Q: The target is the Na+-translocating membrane potential-generating system MpsC domain-containing protein from Bacillales.

Target sequence: MTVSTSKLSQTIKKDLAYLYNRVNQEIYGTGVKKQRIETFDDRVIIFAQHKRVQALHMLSQNFHHLTISVDSALIVEFKSLFKGMIEDALHLKVRTILKDYDPVTEEACTIIYFEE

Starting nanobody sequence: EVQLVESGGGLVQPGGSLRLSCAASGFSFSDSGFIHWVRRAPGKGEELVARPVSNPPLTYYADSVKGRFTISADISKNTAYLQMNSLRVEDTAVYYCARLRLRYSGGDFELVPDHWGQGTLVTVSS

Folding the sequences together gives this model.
């Protein structure tokens, strides 16, 4: 292929950032800020900040266990939708996605492991 | 067996237009945009002309063709198209449709050829 490696990589990172933001809108009702994507030999790591679902924020004092369960369920749905979007849009086979979100600091980390 | 067959090449004057077709068999087009357009000009290597991404609209075009070339597909006919307008002499090349897949390896992204068509010659000349 004659497409330069740096231009291709920058394009794919922008595509991943775009797909991530779409999933975040769908799952959490908000876009992301302070997003950063780092690449490694066998994985890609996405750092992002976004607001917690407002209803969960409001319920956290009195319904702590329920809000934790919903946070966990949102992460599961995010991973499933994001994997599907990556595979359909980019034709990259994804082995697994690991993800966590801290509602106090609003920090999220997502790790994508690709298949060979 | 996956098969890709290009058609629509020919001789055209500068400023003219051509539409290339890529008929696919052995797999069904999806909204994922599997068919890429690549060209090889005389004495040059392969250049990625267009890369479709179906949802969202993340279509790539080479800088040399942006604004002049448009890709599309007819899912019912399992056929991809490259509309080439305002053609220039430097667009002279053999044009291929290809199924290229993206791979992540060694900390980087790369395009890996899966299947190629035979190519169709486009000559832009006065």
């Amino acid at each position: 292929m004659t497409v330069s490696t740096s231009k291709l990589s920058q394009t794919i990172k922008k595509d991943l950032a775009y797909l991530y933001n779409r999933v975040n809108q769908e799952i959490y009702g908000t876009g992301v800020k302070k997003q950063r994507i780092e690449t490694f030999d066998d994985r890609v790591i996405i750092f992002a900040q976004h607001k917690r679902v407002q209803a969960l924020h409001m319920l956290s004092q009195n319904f702590h266990h329920l809000t934790i369960s919903v946070d966990s369920a949102l992460i599961v749905e995010f991973k499933s939708l994001f994997k599907g979007m990556i595979e359909d849009a980019l034709h990259l086979k994804v082995r697994t996605i690991l993800k966590d979100y801290d509602p106090v600091t609003e920090e999220a980390c997502t790790i994508i492991y690709f298949e060979e | 067996e996956v098969q890709l067959v290009e058609s629509g090449g020919g001789l055209v004057q500068p400023g003219g237009s051509l539409r290339l077709s890529c008929a696919a068999s052995g797999f069904s087009f999806s909204d994922s945009g599997f068919i890429h357009w690549v060209r090889r000009a005389p004495g040059k290597g392969e250049e990625l002309v267009a890369r479709p991404v179906s949802n969202p609209p993340l279509t790539y075009y080479a800088d040399s063709v942006k604004g002049r070339f448009t890709i599309s597909a007819d899912i019912s006919k399992n056929t991809a198209y490259l509309q080439m307008n305002s053609l220039r002499v430097e667009d002279t090349a053999v044009y291929y449709c290809a199924r290229l897949r993206l791979r992540y390896s060694g900390g980087d992204f790369e395009l890996v050829p899966d299947h190629w068509g035979q190519g169709t010659l486009v000559t832009v000349s006065s």

A: All structures and binding changes here are computed predictions, unconfirmed by measurement.

Q: Numbering each chain sequentially, the first round changes the binder's CDR3: Ser105 to Ala and Gly106 to Asp. Ser105 grazes target Asp41 and Glu116, while Gly106 makes a backbone-to-backbone hydrogen bond with Asp41. Would binding get stronger?

A: No, predicted binding stays about the same, so the start remains the baseline. Both new residues only brush Asp41, and binder Trp116 gains contact with target Val3. The lost bond may be dispensable.

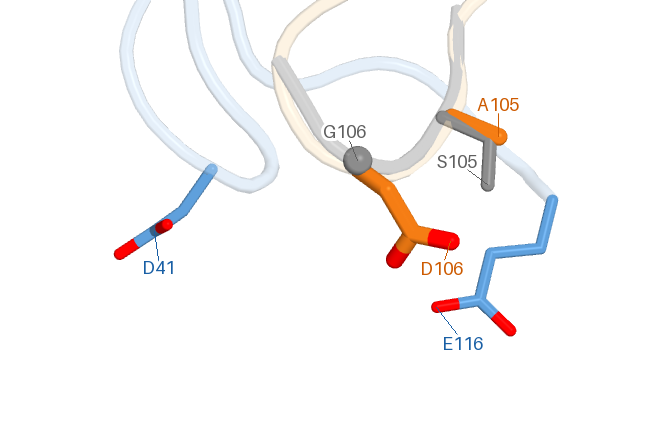
Binder Ser105 to Ala and Gly106 to Asp, with old side chains gray, new ones orange, and target Asp41 and Glu116 blue. Dashes in these pictures mark polar contacts in a single prediction; only those that persist from model to model count as bonds in the text.

Q: In CDR1, Gly33 skims target His91. In CDR3, Tyr104 lies against target Thr39, Asp42, Arg43, Val44 and Phe114, hydrogen-bonding to the backbones of Phe40 and Arg43. Is binding lower or higher after Gly33 to His and Tyr104 to Lys?

A: Far lower in the prediction, with no reliable pose. Losing the ring's packing is a plausible cause, though either mutation could contribute.

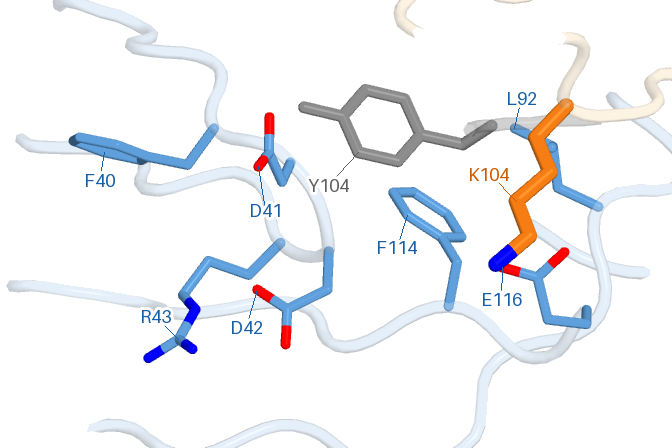
Tyr104 to Lys, overlaid on the baseline pose, near target Phe40, Arg43 and Phe114.

Q: Next come Gly33 to Tyr and, in CDR3, Asp108 to Tyr, replacing a hydrogen-bond partner of target Ser9. Is this variant worse than the baseline?

A: Yes, it is predicted worse. Its placement is too uncertain to show new contacts.

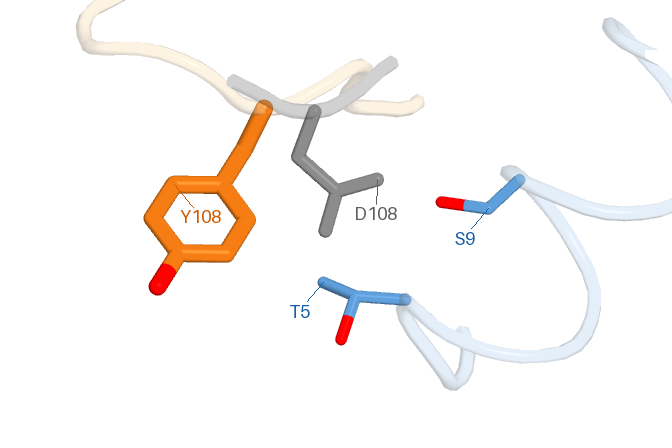
Asp108 to Tyr, beside target Thr5 and Ser9.

Q: Is Gly33 to Tyr alone, near target His91, predicted to give the better binder?

A: Yes, predicted better, and it becomes the baseline. Tyr33 holds no steady contact, so the cause is unclear, although binder Phe109 gains a backbone hydrogen bond to target Ser9. This implicates Asp108 to Tyr in the previous loss.

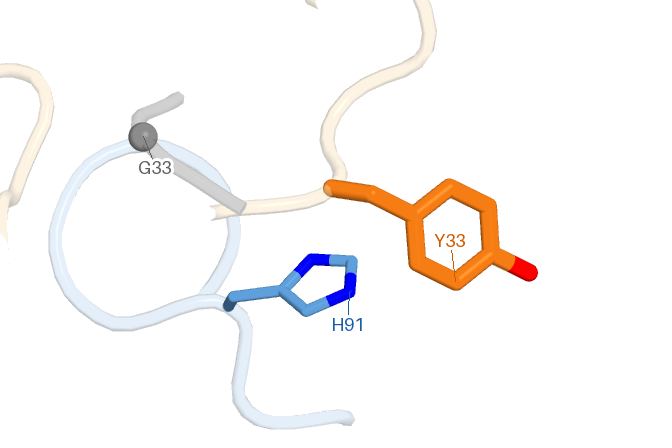
Gly33 to Tyr near target His91, with the old binder overlaid on the new pose.

Q: Leu58 in CDR2 rests on target helix residues Asp15, Tyr18 and Leu19, and Gly107 in CDR3 bonds backbone to backbone with target Asp41. Would Leu58 to Tyr with Gly107 to Arg strengthen binding?

A: No, it is expected to weaken sharply, with no dependable pose. Either larger side chain might crowd a close fit.

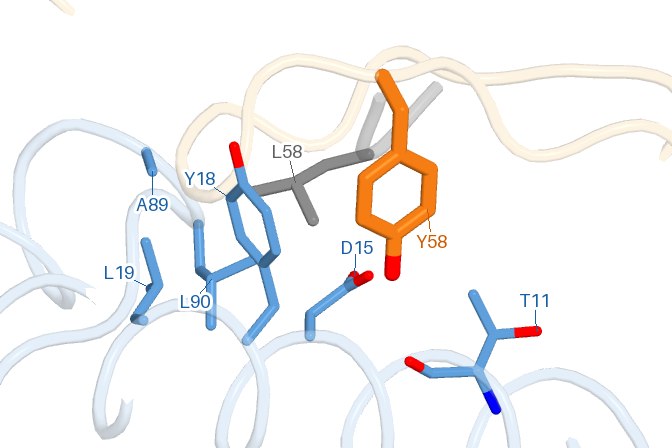
Leu58 to Tyr, overlaid on the baseline pose, near target Asp15, Tyr18 and Leu19.

Q: In CDR3, Leu102 touches target Ile12 and Leu92, while Tyr104 covers target Thr39 through Val44 and Phe114. Is binding lower or higher after Leu102 to Ile and Tyr104 to Glu?

A: Much lower, as modelled, and the pose is unresolved. Glutamate may be unwelcome near target Asp41 and Asp42, but the isoleucine's share is unknown.

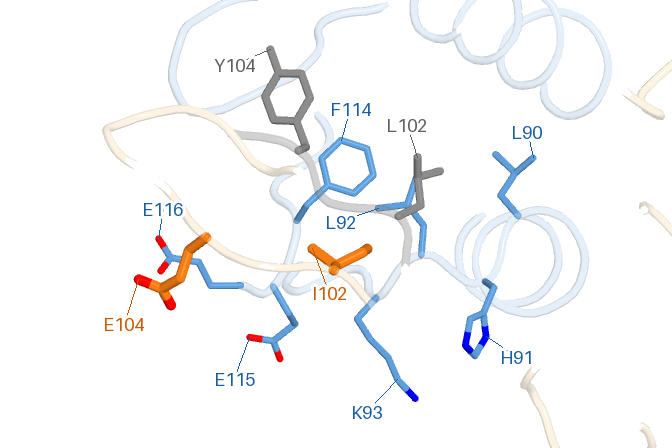
Leu102 to Ile and Tyr104 to Glu, overlaid on the baseline pose, near target Leu92 and Phe114.

Q: At that same patch, is Tyr104 to Ser alone worse than the baseline?

A: Yes, it is computed to be worse. Ser104 touches target Phe114 and bonds to the Asp41 backbone, while binder Gly107 gains a backbone bond to target Thr39. These apparently cannot replace the ring's broad packing.

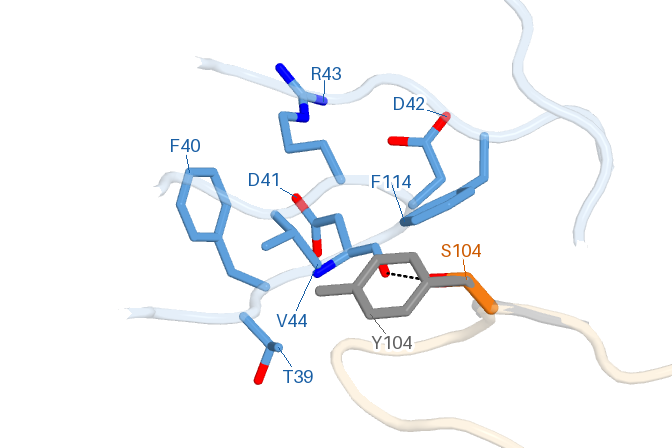
Tyr104 to Ser, with target Thr39 through Val44 and Phe114.

Q: Phe34 in CDR1 leans on target His91. Is Phe34 to Asn predicted to bind better?

A: No, predicted far worse, without a trustworthy pose. A small polar amide probably cannot supply the ring's packing against the histidine or within the binder.

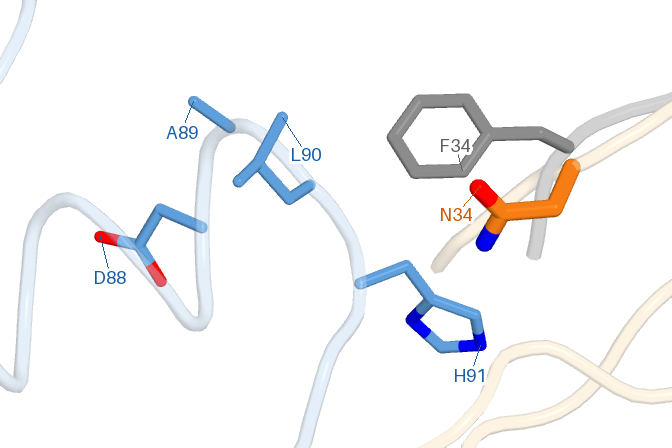
Phe34 to Asn, overlaid on the baseline pose, near target Leu90 and His91.

Q: Asp31 in CDR1 and Asp114 in CDR3 have no lasting target contact. If the binder carried Asp31 to Glu and Asp114 to Glu, would binding get stronger?

A: Yes, it is predicted to strengthen, and both join the baseline. Neither glutamate steadily touches the target, so contacts do not explain the gain.

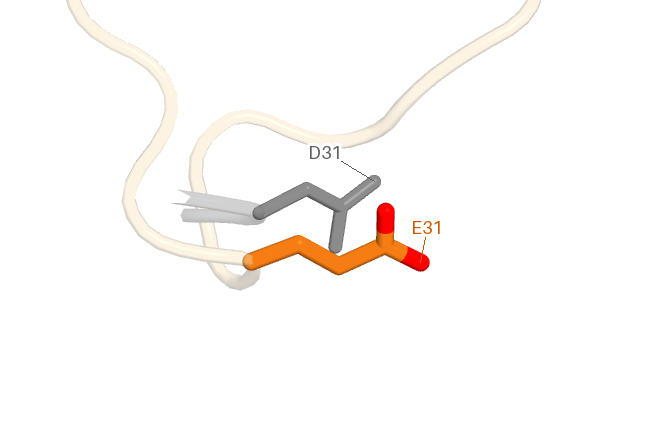
Asp31 to Glu, with no target residue close enough to draw.

Q: Arg51 in CDR2 hydrogen-bonds to the target's Leu90 backbone. Phe109 in CDR3 nestles among target Ser9, Ile12, Leu16, Leu92 and Phe114. Is binding lower or higher after Arg51 to Gln and Phe109 to Ser?

A: Predicted binding is far lower, with no clear pose. Serine would probably leave that hydrophobic pocket unfilled, though losing the arginine may also matter.

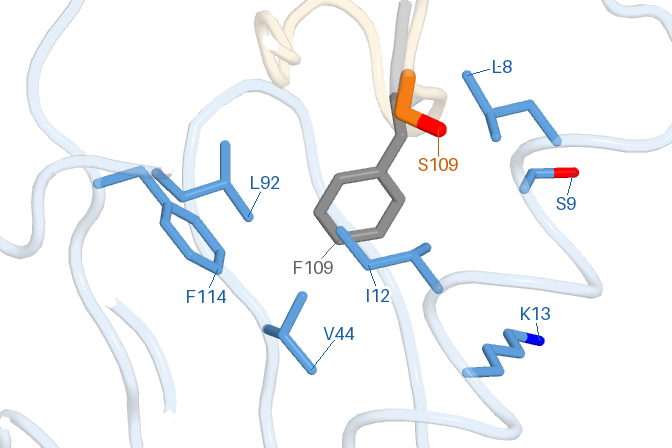
Phe109 to Ser, among target Ile12, Leu92 and Phe114.

Q: Tyr104 to His puts a smaller ring where tyrosine bonds to target Phe40 and Arg43. Is this worse than the baseline?

A: Yes, it is modelled as worse. His104 keeps the Phe40 bond and touches target Asp42, Arg43 and Phe114, but loses the Arg43 bond and the packing against Thr39, Phe40 and Val44. It seems only a partial substitute.

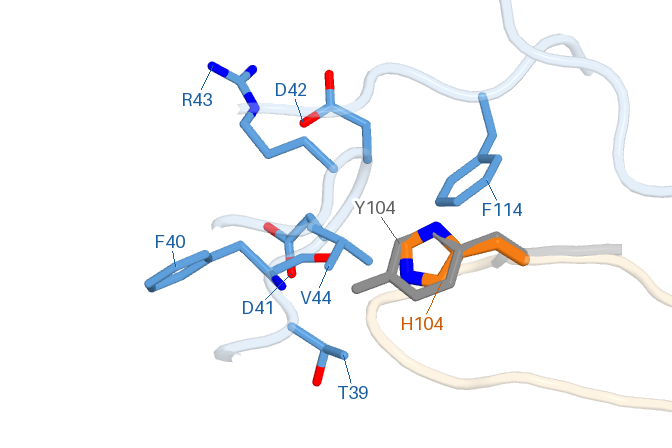
Tyr104 to His, with target Thr39 through Val44 and Phe114.

Q: Pro57 in CDR2 meets target Tyr18. Is Pro57 to Val, with Tyr104 to Arg at the target's strands, predicted to be better?

A: No, predicted far worse. No reliable pose emerges, and this round cannot separate the mutations.

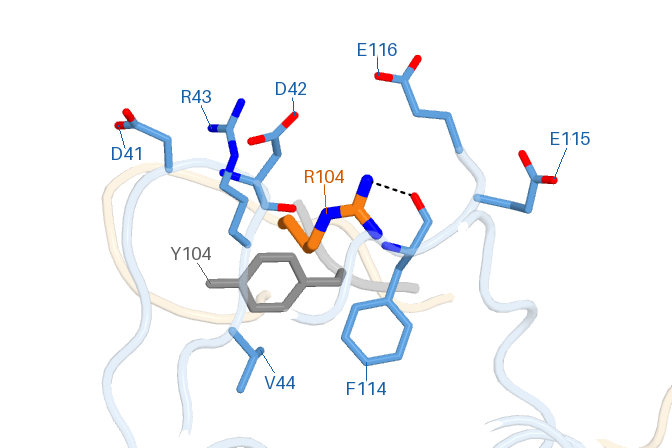
Tyr104 to Arg, near target Asp42, Arg43 and Phe114.

Q: Ser32 in CDR1 just reaches target His91. Would Ser32 to Lys strengthen binding?

A: No, computed binding stays about the same, and the baseline stands. Binder Val53 picks up target Ala89, but the lysine finds no steady partner, which may explain why it is tolerated.

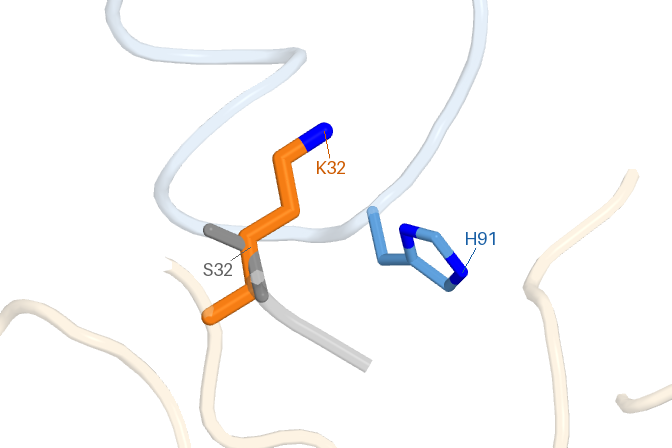
Ser32 to Lys, near target His91.

Q: Binder Leu58 lies along the target helix at Asp15, Tyr18 and Leu19, and binder Phe109 fills its pocket. Is binding lower or higher after Leu58 to Tyr and Phe109 to Met?

A: Much lower, by prediction. Tyr58 retains only target Asp15, Met109 retains only target Ile12 and Leu92, and binder Tyr104 loses target Thr39. Poorer packing at either mutated site could be responsible.

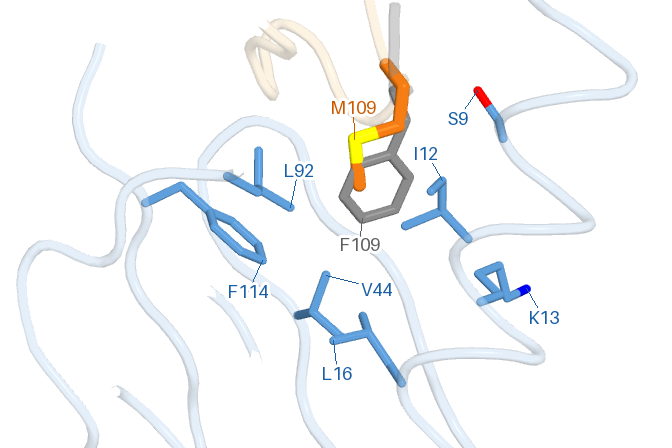
Phe109 to Met, among target Ile12, Leu16, Leu92 and Phe114.

Q: Is Tyr104 to Arg alone, replacing the ring against target Val44 and Phe114, worse than the baseline?

A: Yes, predicted far worse, with no settled pose, so the damage does not require Pro57 to Val. Despite nearby aspartates, this site seems unsuited to a long, charged side chain.

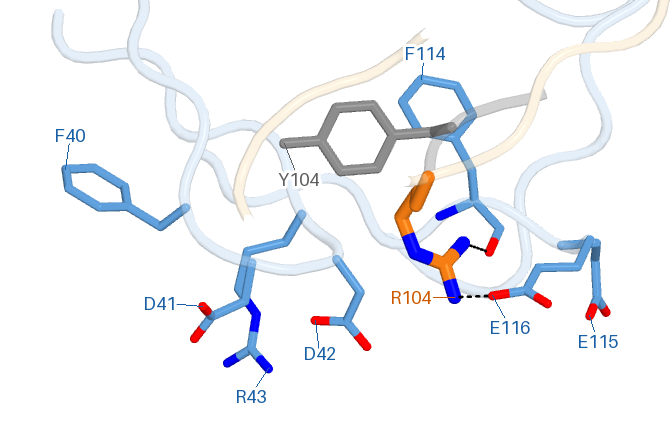
Tyr104 to Arg, near target Asp41, Asp42 and Phe114.

Q: Val53 in CDR2 has no steady contact in the baseline, and Glu110 in CDR3 grazes target Thr5 and Leu8. Is Val53 to Ser with Glu110 to Val predicted to be better?

A: Yes, predicted far better, and both enter the baseline. Ser53 hydrogen-bonds to the target's Ala89 backbone, while Val110 only brushes Thr5. Binder Glu46, Leu48 and Pro56 gain packing against target Val3, Leu8 and Leu19 respectively, though binder Pro57 leaves target Tyr18. The new bond may help seat the binder, but neither mutation can be credited alone.

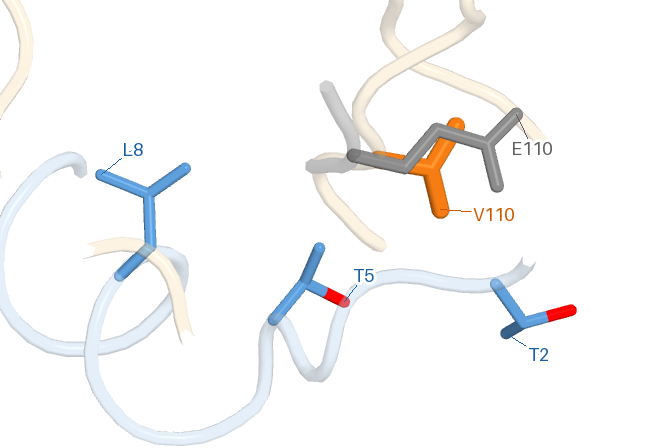
Glu110 to Val, near target Thr2, Thr5 and Leu8.

Q: Binder Tyr33 lightly touches target His91, and binder Phe109 occupies its pocket and bonds to target Ser9. Would Tyr33 to Gln with Phe109 to Val strengthen binding?

A: No, it is expected to weaken greatly. Gln33 still skims His91, but the pose shifts: Val109 meets target Ile12, Thr39 and Val44, and binder Arg51 loses its bond to target Leu90. Valine may be too small to anchor the loop, though Gln33 could contribute.

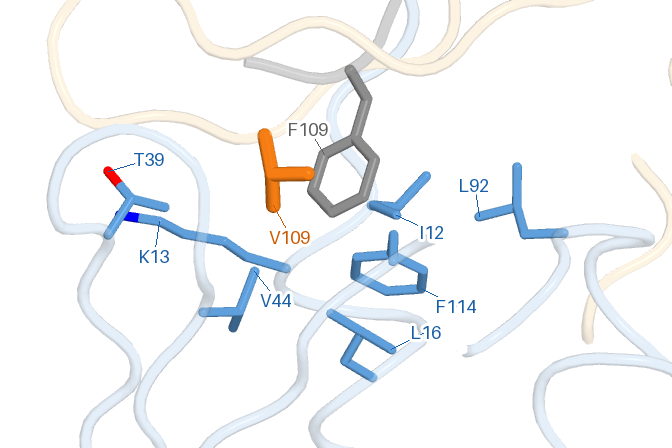
Phe109 to Val, among target Ile12, Thr39 and Val44.

Q: Which design ranks best overall?

A: The one carrying Glu31, Tyr33, Ser53, Val110 and Glu114, predicted to bind far better than the start, with a confidently modelled interface.

Its sequence: EVQLVESGGGLVQPGGSLRLSCAASGFSFSESYFIHWVRRAPGKGEELVARPSSNPPLTYYADSVKGRFTISADISKNTAYLQMNSLRVEDTAVYYCARLRLRYSGGDFVLVPEHWGQGTLVTVSS

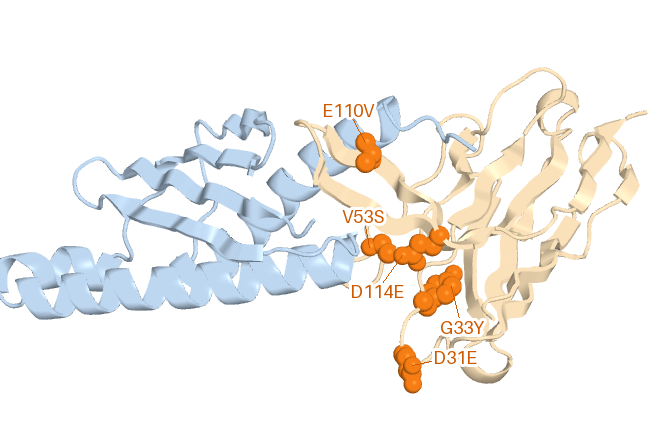
The final complex, with the target pale blue, the binder pale orange and side chains differing from the start as orange spheres.

Q: What does this target want from a binder?

A: The predictions favor aromatic anchors on the binder: Tyr104 packing against the target's strands and bonding to their backbone, Phe34 against target His91, and probably Phe109 in the hydrophobic pocket. Paired mutations also suggest keeping leucine at 58 against the helix, aspartate at 108 for target Ser9, and a small hydrogen-bonding serine at 53 together with Val110. Tyr33 and the Glu31 and Glu114 pair are favored without a clear contact explanation.

The changes to avoid, by these predictions, are shrinking the aromatic anchors, putting a charge at 104 and, less certainly, adding bulk at 58, 107 or 108.